# Swapping side chains on a minibinder for a DUF2004 protein

The target is a DUF2004 domain-containing protein from Bacillaceae.

Target sequence: MESIQLFTKFMGLHADTAIDERKISFESTELYQDEIDEKLIPIMHLKQLPNPIQFDTLLYEDDKGNDWIAGIVVNPATNVREYIVLIHNGQPIVNEFLL

Starting binder sequence: QSSSGRQALVVQIVEVAEQFAAVRASGGEEAERLSKRLERLLAIRKFFTKKSISLEERLRRHERRERERRRRQ

Computed backbone of the complex, before any changes:
């Protein structure tokens, strides 16, 4: 499942408004684990992830002005999405390993 | 979605800021596109990374890591 589809799936589980995929902003980046805010991704989870992490980031503002932000860790060898953090108005509400 | 390999966030910010500065005076669609991309990259830094680590320190860490990668090749 691609990162945009994962973002809309997880956001759809928590949002009560329609999602306009054309308004989703997407950036792909590399971050070393020592840069990552521990309040967003717990150290227990980071230990199970690669270093550096390959990170798809998605941003969306809904029609009520709420900010939705996801970080999705991509395995560079397999292209499999391994982990998602979903942030709603600055608060992480999802921290999950993907299969 | 980019077909390029992923770059370090700090490099993306510096490169986009430099590209924007080069076209800011002429304006137009490219200046706006680069400005919006820079805003996105800065938002990623704000939300995902430690505020205590300065941009300069991130650049130093990146450069050190790139030197180590080159030595291994």
């Amino acid at each position: 499942m691609e990162s945009i589809q994962l973002f809309t799936k997880f956001m759809g589980l928590h949002a009560d408004t329609a999602i306009d995929e054309r308004k989703i902003s997407f950036e792909s980046t590399e971050l070393y684990q020592d840069e990552i805010d521990e309040k967003l991704i717990p150290i227990m989870h980071l230990k199970q992830l690669p270093n550096p992490i390959q990170f798809d980031t998605l941003l969306y503002e809904d029609d009520k002005g709420n900010d939705w932000i996801a970080g999705i860790v991509v395995n560079p060898a397999t292209n499999v999405r391994e982990y998602i953090v979903l942030i709603h108005n600055g608060q992480p509400i999802v921290n999950e390993f993907l299969l | 979605q980019s077909s390029s390999g992923r770059q370090a966030l700090v490099v993306q910010i510096v490169e986009v800021a430099e590209q924007f500065a080069a076209v800011r005076a002429s304006g137009g669609e490219e200046a706006e596109r680069l400005s919006k991309r820079l805003e996105r990259l800065l938002a990623i830094r704000k939300f995902f990374t430690k505020k205590s680590i300065s941009l300069e320190e991130r650049l130093r860490r990146h450069e050190r890591r790139e030197r180590e990668r080159r030595r291994r090749q």

All structures and changes in binding described here come from computation, not experiment.

## Design 1

Q: The starting binder is the first working design. Its F48, in helix 2, nestles among target L40, F55, T57, I69, G71 and I87. What does F48K do?

A: The swap is predicted to destabilize the complex severely, and no reliable binding arrangement emerges. Burying a charge in this largely hydrophobic pocket is probably too costly. F48 stays.

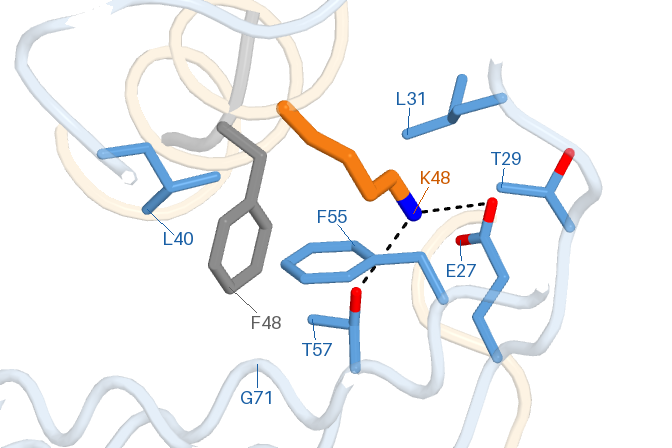
F48K near target L31, L40, F55 and T57, with the old side chain gray, the new one orange and target residues blue. Here and below, any dashes link polar atoms that lie close in one sampled model; only those that persist from model to model count as bonds in the text.

## Design 2

Q: Binder loop residue K50 touches target E35 and I36 and hydrogen-bonds to the backbone of D34 and E35. How does K50R fare?

A: Predicted affinity is essentially unchanged, so K50 remains. Arginine keeps those hydrogen bonds, adds one to target I36 and forms a salt bridge with E38. Competition from water may limit their value.

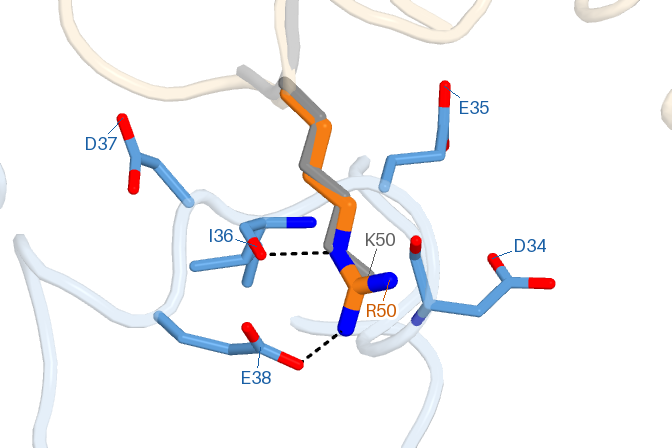
K50R beside target residues D34 through E38.

## Design 3

Q: Binder loop residue R6 lies against target S28, T29, Q54 and V74 and pairs with D56, though the target's positive R81 is close. What follows from R6N?

A: It is expected to reduce affinity sharply, and R6 is retained. Asparagine finds no lasting contact, and binder R69 loses its hydrogen bond to target Y32. The site probably needs arginine's reach, its charge or both.

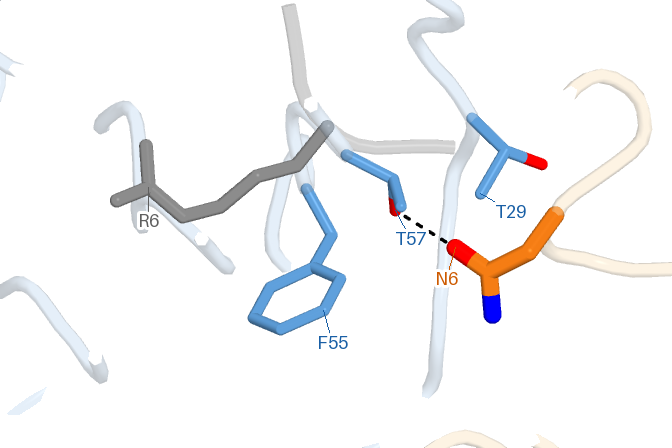
R6N with target T29, F55 and T57, the old binder overlaid on the new pose.

## Design 4

Q: F47, in binder helix 2, rests against target I69. What is the effect of F47L?

A: The predicted effect is neutral, and the swap is set aside. Leucine touches target I69 and I87, suggesting that this patch does not require an aromatic ring.

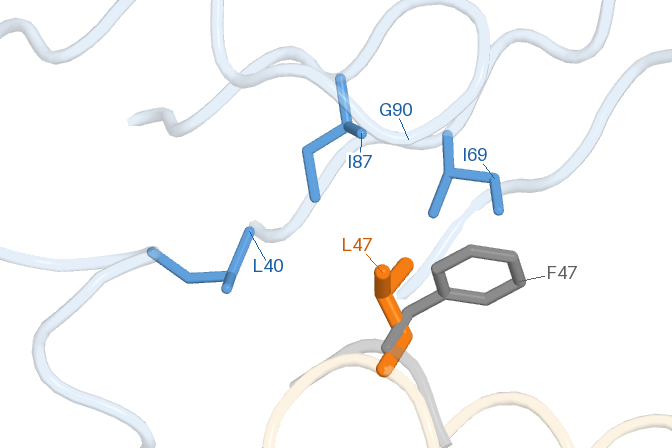
F47L among target L40, I69, I87 and G90.

## Design 5

Q: R37, in binder helix 2, lies alongside target E27 and forms a salt bridge with it. What happens with R37K?

A: Affinity is expected to hold steady, so R37 stays. Lysine reproduces the same contacts, and either positive side chain apparently suits the glutamate.

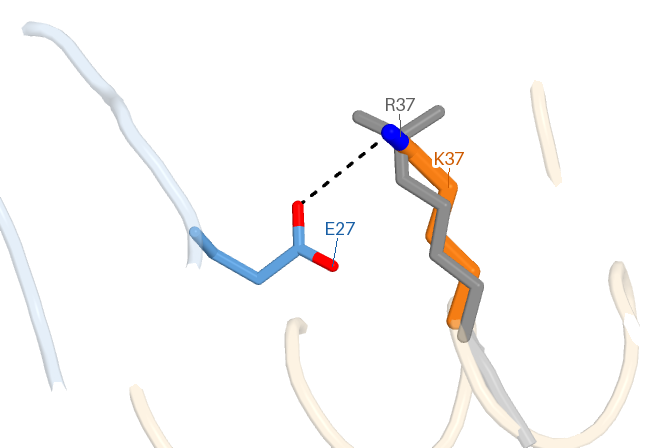
R37K next to target E27.

## Design 6

Q: R40, in binder helix 2, touches target S25 and makes a salt bridge with E27. How does R40L compare?

A: The swap is predicted to destabilize the complex and is dropped. Leucine touches target S25, F26, E27 and L59 but cannot pair with a charge, while binder R6 loses contact with target S28, T29 and Q54. The new packing probably fails to repay these losses.

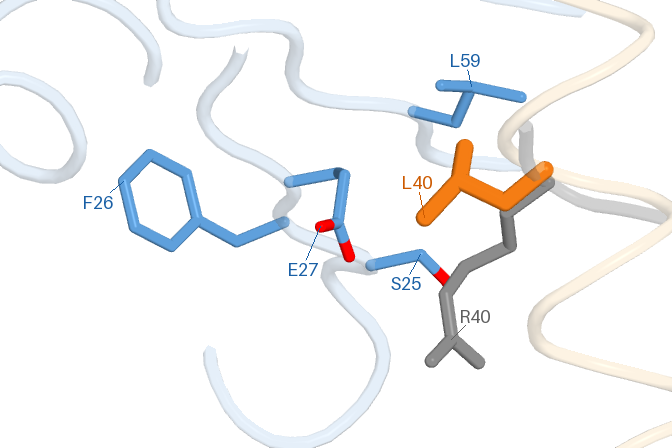
R40L with target S25, F26, E27 and L59.

## Design 7

Q: R65, in binder helix 3, leans on target Y32 and forms a salt bridge with D34. What does R65L do?

A: Predicted stability is about the same, and R65 remains. Leucine keeps the Y32 contact without the salt bridge. That bridge may be worth little, or new contacts elsewhere, such as binder T49 and I53 against target E35, may compensate.

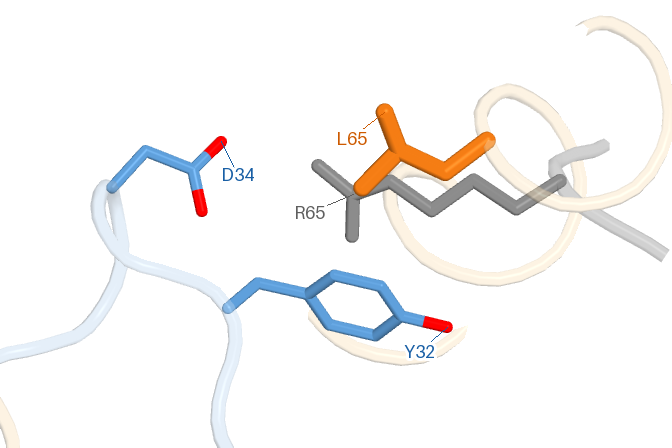
R65L beside target Y32 and D34.

## Design 8

Q: Q1, at the binder's N-terminus, has no persistent contact with the target. What comes of Q1I?

A: No real change in affinity is expected, and Q1 is kept. Isoleucine also finds no steady partner, so its hydrophobic surface presumably goes unused.

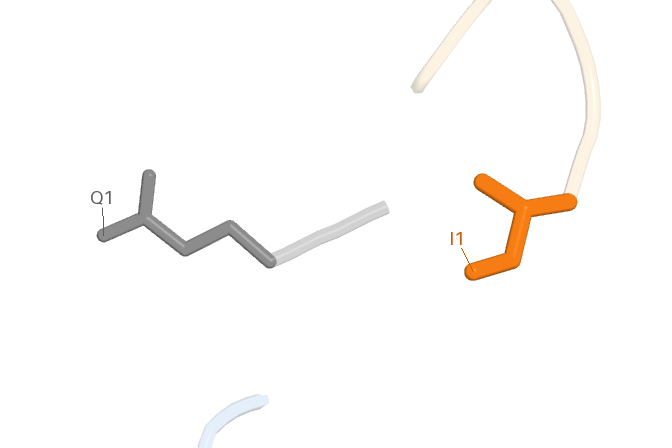
Q1I with the old binder overlaid on the new pose and no target residue near enough to draw.

## Design 9

Q: Binder K50 hydrogen-bonds to the target backbone at D34 and E35 and touches E35 and I36. What is the effect of K50Y?

A: The predicted effect is neutral, leaving the working design as it is. Tyrosine trades the bond to target D34 for one to the backbone of E38 and also touches D37. The gains and losses may simply cancel.

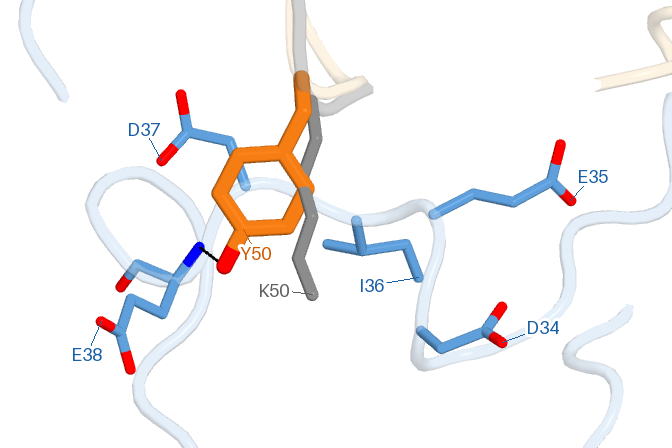
K50Y along target residues D34 through E38.

## Design 10

Q: A43, in binder helix 2, only grazes target L59. What happens with A43K?

A: This swap is expected to enhance affinity, and it joins the working design. Lysine lies across target L59 and I69 and forms a salt bridge with D67. It probably fits because its hydrocarbon stem covers a nonpolar patch while its charged tip reaches the neighboring acid. Elsewhere, binder R6 gains a hydrogen bond to the backbone of target F55.

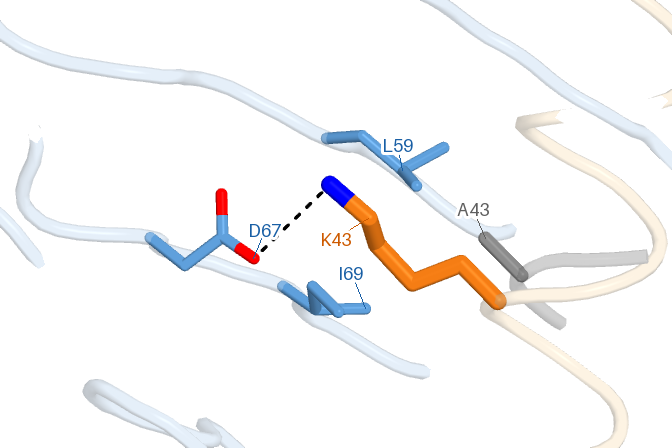
A43K with target L59, D67 and I69.

## Design 11

Q: With K43 in place, binder F47 touches target I69 and G90. How does F47L fare in this setting?

A: The complex is predicted to be about as stable as before, so F47 stays. Leucine contacts target I87 instead, and binder K43 loses touch with target L59. One small hydrophobic contact seems to serve as well as another.

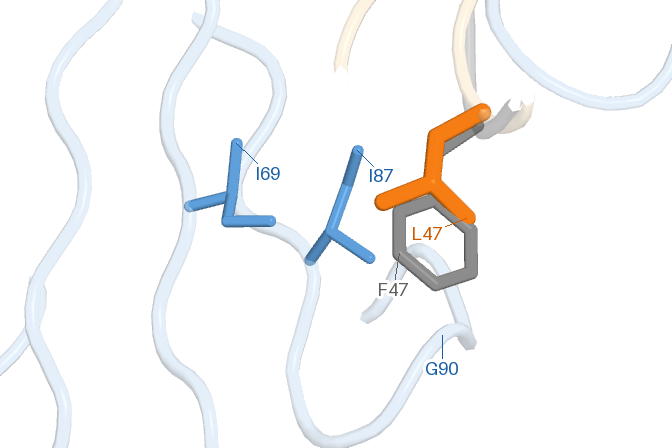
F47L near target I69, I87 and G90.

## Design 12

Q: Binder K50 sits against target I36 and hydrogen-bonds to the backbone of D34 and E35. What does K50P do?

A: Expected affinity hardly moves, and the swap is not adopted. Proline, which has no hydrogen-bond donor, loses those bonds and rests against target D37. The bonds may contribute little, or new contacts, from binder I44 to target L59 and binder T49 to target E35, may offset them.

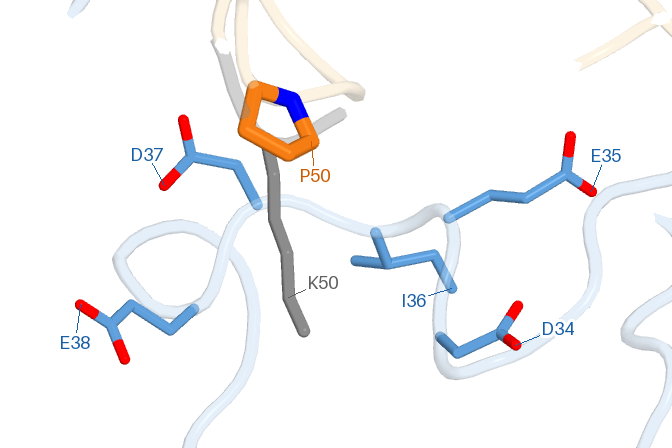
K50P beside target residues D34 through E38.

## Design 13

Q: Binder loop residue A8 just brushes target T29 and E30. What follows from A8Y?

A: The predicted effect is negligible, so A8 remains. Tyrosine reaches target E30, Y32 and P52, but binder R6 loses contact with target V74, as does binder K43 with target L59. Surface gained in one place may be paid for in another.

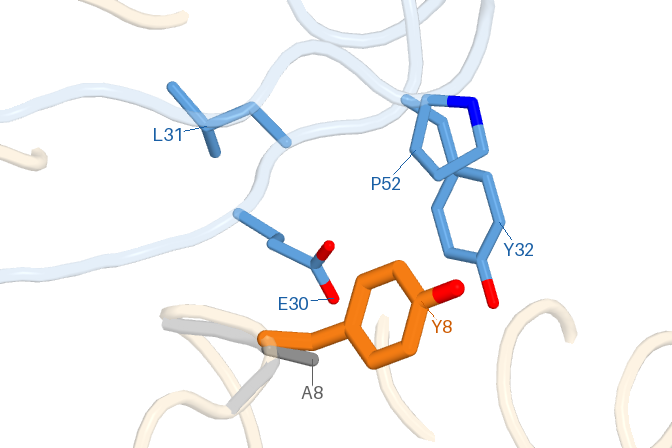
A8Y with target E30, L31, Y32 and P52.

## Design 14

Q: R58, in binder helix 3, pairs with target E35 in the starting complex but only skims it in the working design. How does R58M compare?

A: The swap is predicted to stabilize the complex and is carried forward alongside A43K. Methionine makes only glancing contact with target L31 and E35, which does not explain the gain. Binder R65 now forms a salt bridge with target E35, so the benefit may be indirect.

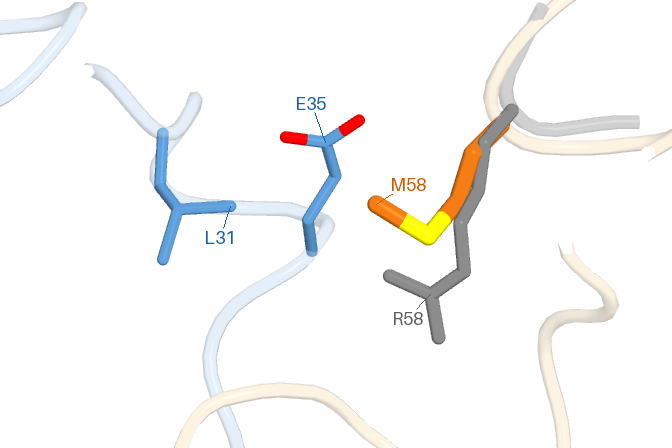
R58M near target L31 and E35.

## Design 15

Q: Binder F48 now contacts target L31, L40, F55, T57, I69, G71 and I87, and shares a backbone hydrogen bond with D37. What happens with F48L?

A: Affinity is expected to stay much the same, and F48 is retained. Leucine keeps the backbone bond and touches target L31, L40 and I87, while binder F47 gains contact with target D67 and I87. Taken with F48K, this suggests that the pocket needs hydrophobic character more than an aromatic ring.

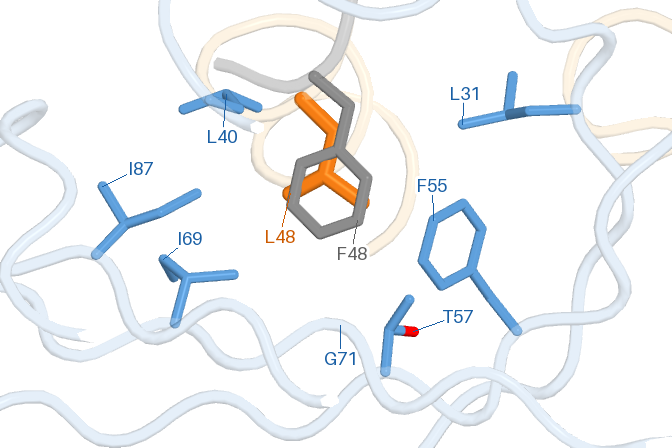
F48L among target L31, L40, F55, T57, I69, G71 and I87.

## Design 16

Q: Binder F47 lies against target I69 and G90. What is the effect of removing its side chain with F47G?

A: Little change in stability is predicted, and the working design stands. Glycine scarcely reaches target L40 and I87, and binder K43 loses contact with target I69. Together with the leucine swaps, this implies that the F47 side chain contributes little.

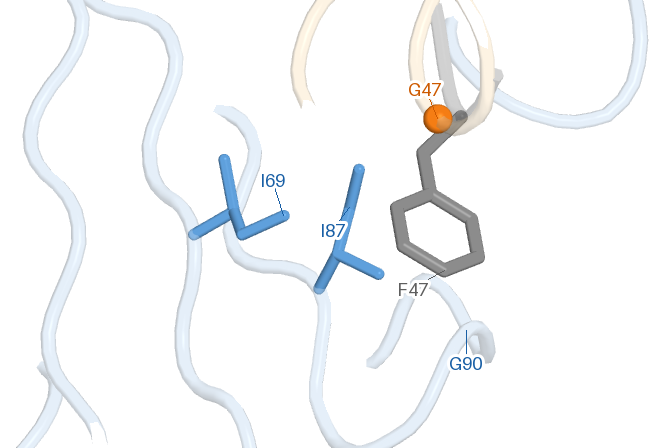
F47G beside target I69, I87 and G90.

## Design 17

Q: Binder K50 touches target E35 and I36, with hydrogen bonds to the backbone of D34 and E35. What does K50M do?

A: The swap is predicted to be neutral and is not kept. Methionine preserves the contact and backbone bond with target E35. The backbone of target D34 now bonds to binder R61, which may make up for the missing lysine.

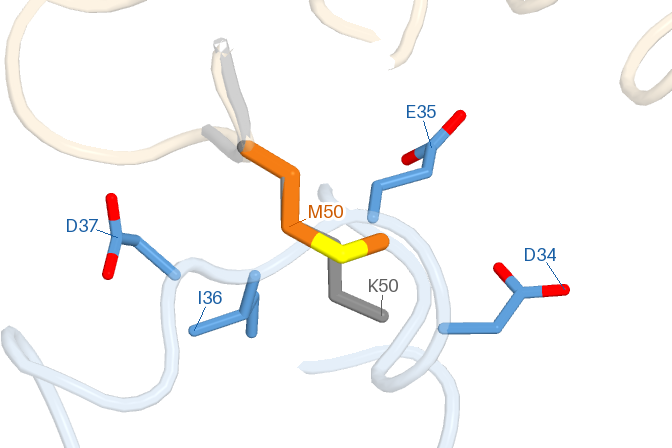
K50M with target D34, E35, I36 and D37.

## Design 18

Q: Binder K50 has those same contacts with target D34, E35 and I36. How does K50Y fare now that the binder carries K43 and M58?

A: Expected affinity is again level, so K50 stays. Tyrosine lies along target E35, I36 and D37 and hydrogen-bonds to the backbone of E35 and E38. This position appears to accept very different side chains.

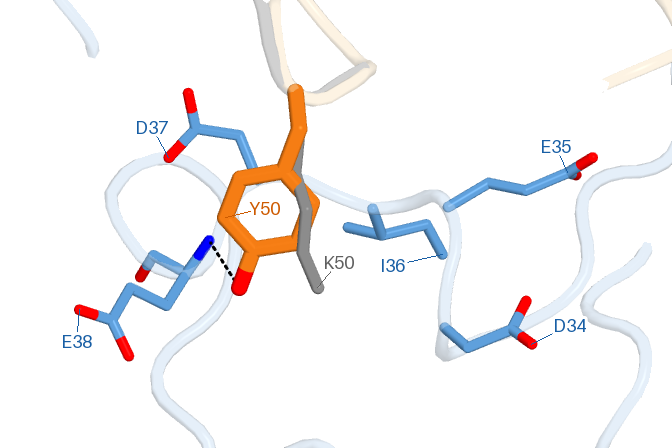
K50Y next to target residues D34 through E38.

## Design 19

Q: Q12, in binder helix 1, touches target T29 and hydrogen-bonds to it and to the backbone of S28. What comes of Q12I?

A: No appreciable change in stability is predicted, and Q12 remains. Isoleucine still touches target T29 but makes neither bond, and the backbones of binder Q7 and L9 also lose their bonds to that threonine. Nonpolar contact with it, now from binder L9 too, may compensate.

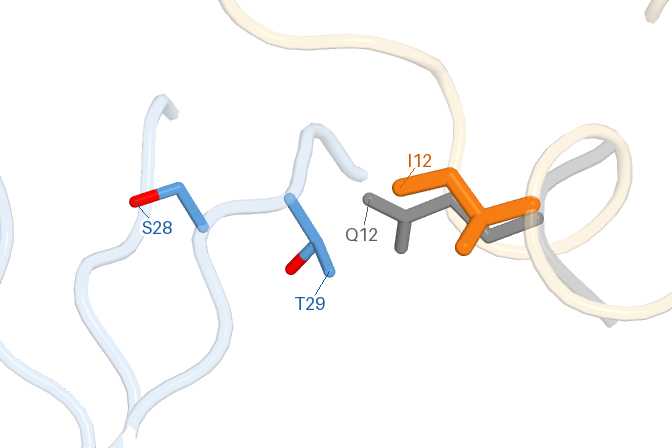
Q12I beside target S28 and T29.

## What this target wants from a binder

The best design overall carries A43K and R58M. Together they are expected to enhance affinity greatly over the starting binder, and the interface is modelled with confidence.

Final binder sequence: QSSSGRQALVVQIVEVAEQFAAVRASGGEEAERLSKRLERLLKIRKFFTKKSISLEEMLRRHERRERERRRRQ

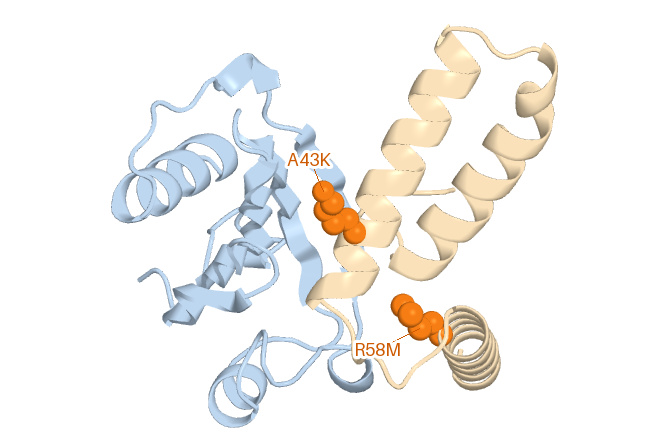
The whole final complex, with the target pale blue, the binder pale orange and the side chains changed by A43K and R58M as orange spheres.

The predictions favor a hydrophobic anchor at binder position 48, either phenylalanine or leucine, in the pocket lined by target L31, L40 and I87. They also favor long, positive side chains that lie across the target's surface and end at an acid: binder R6 at target D56, binder R40 at target E27 and binder K43 at target D67. Arginine and lysine serve equally at binder position 37. Positive charge is not preferred everywhere, since methionine outperforms a loosely engaged arginine at position 58.

Binder positions 1, 8, 12, 47, 50 and 65 tolerate the swaps tried without predicted gain, even where contacts are added. The changes to avoid, according to the predictions, are burying a charge at position 48 and replacing the arginines at positions 6 and 40 with shorter, uncharged side chains.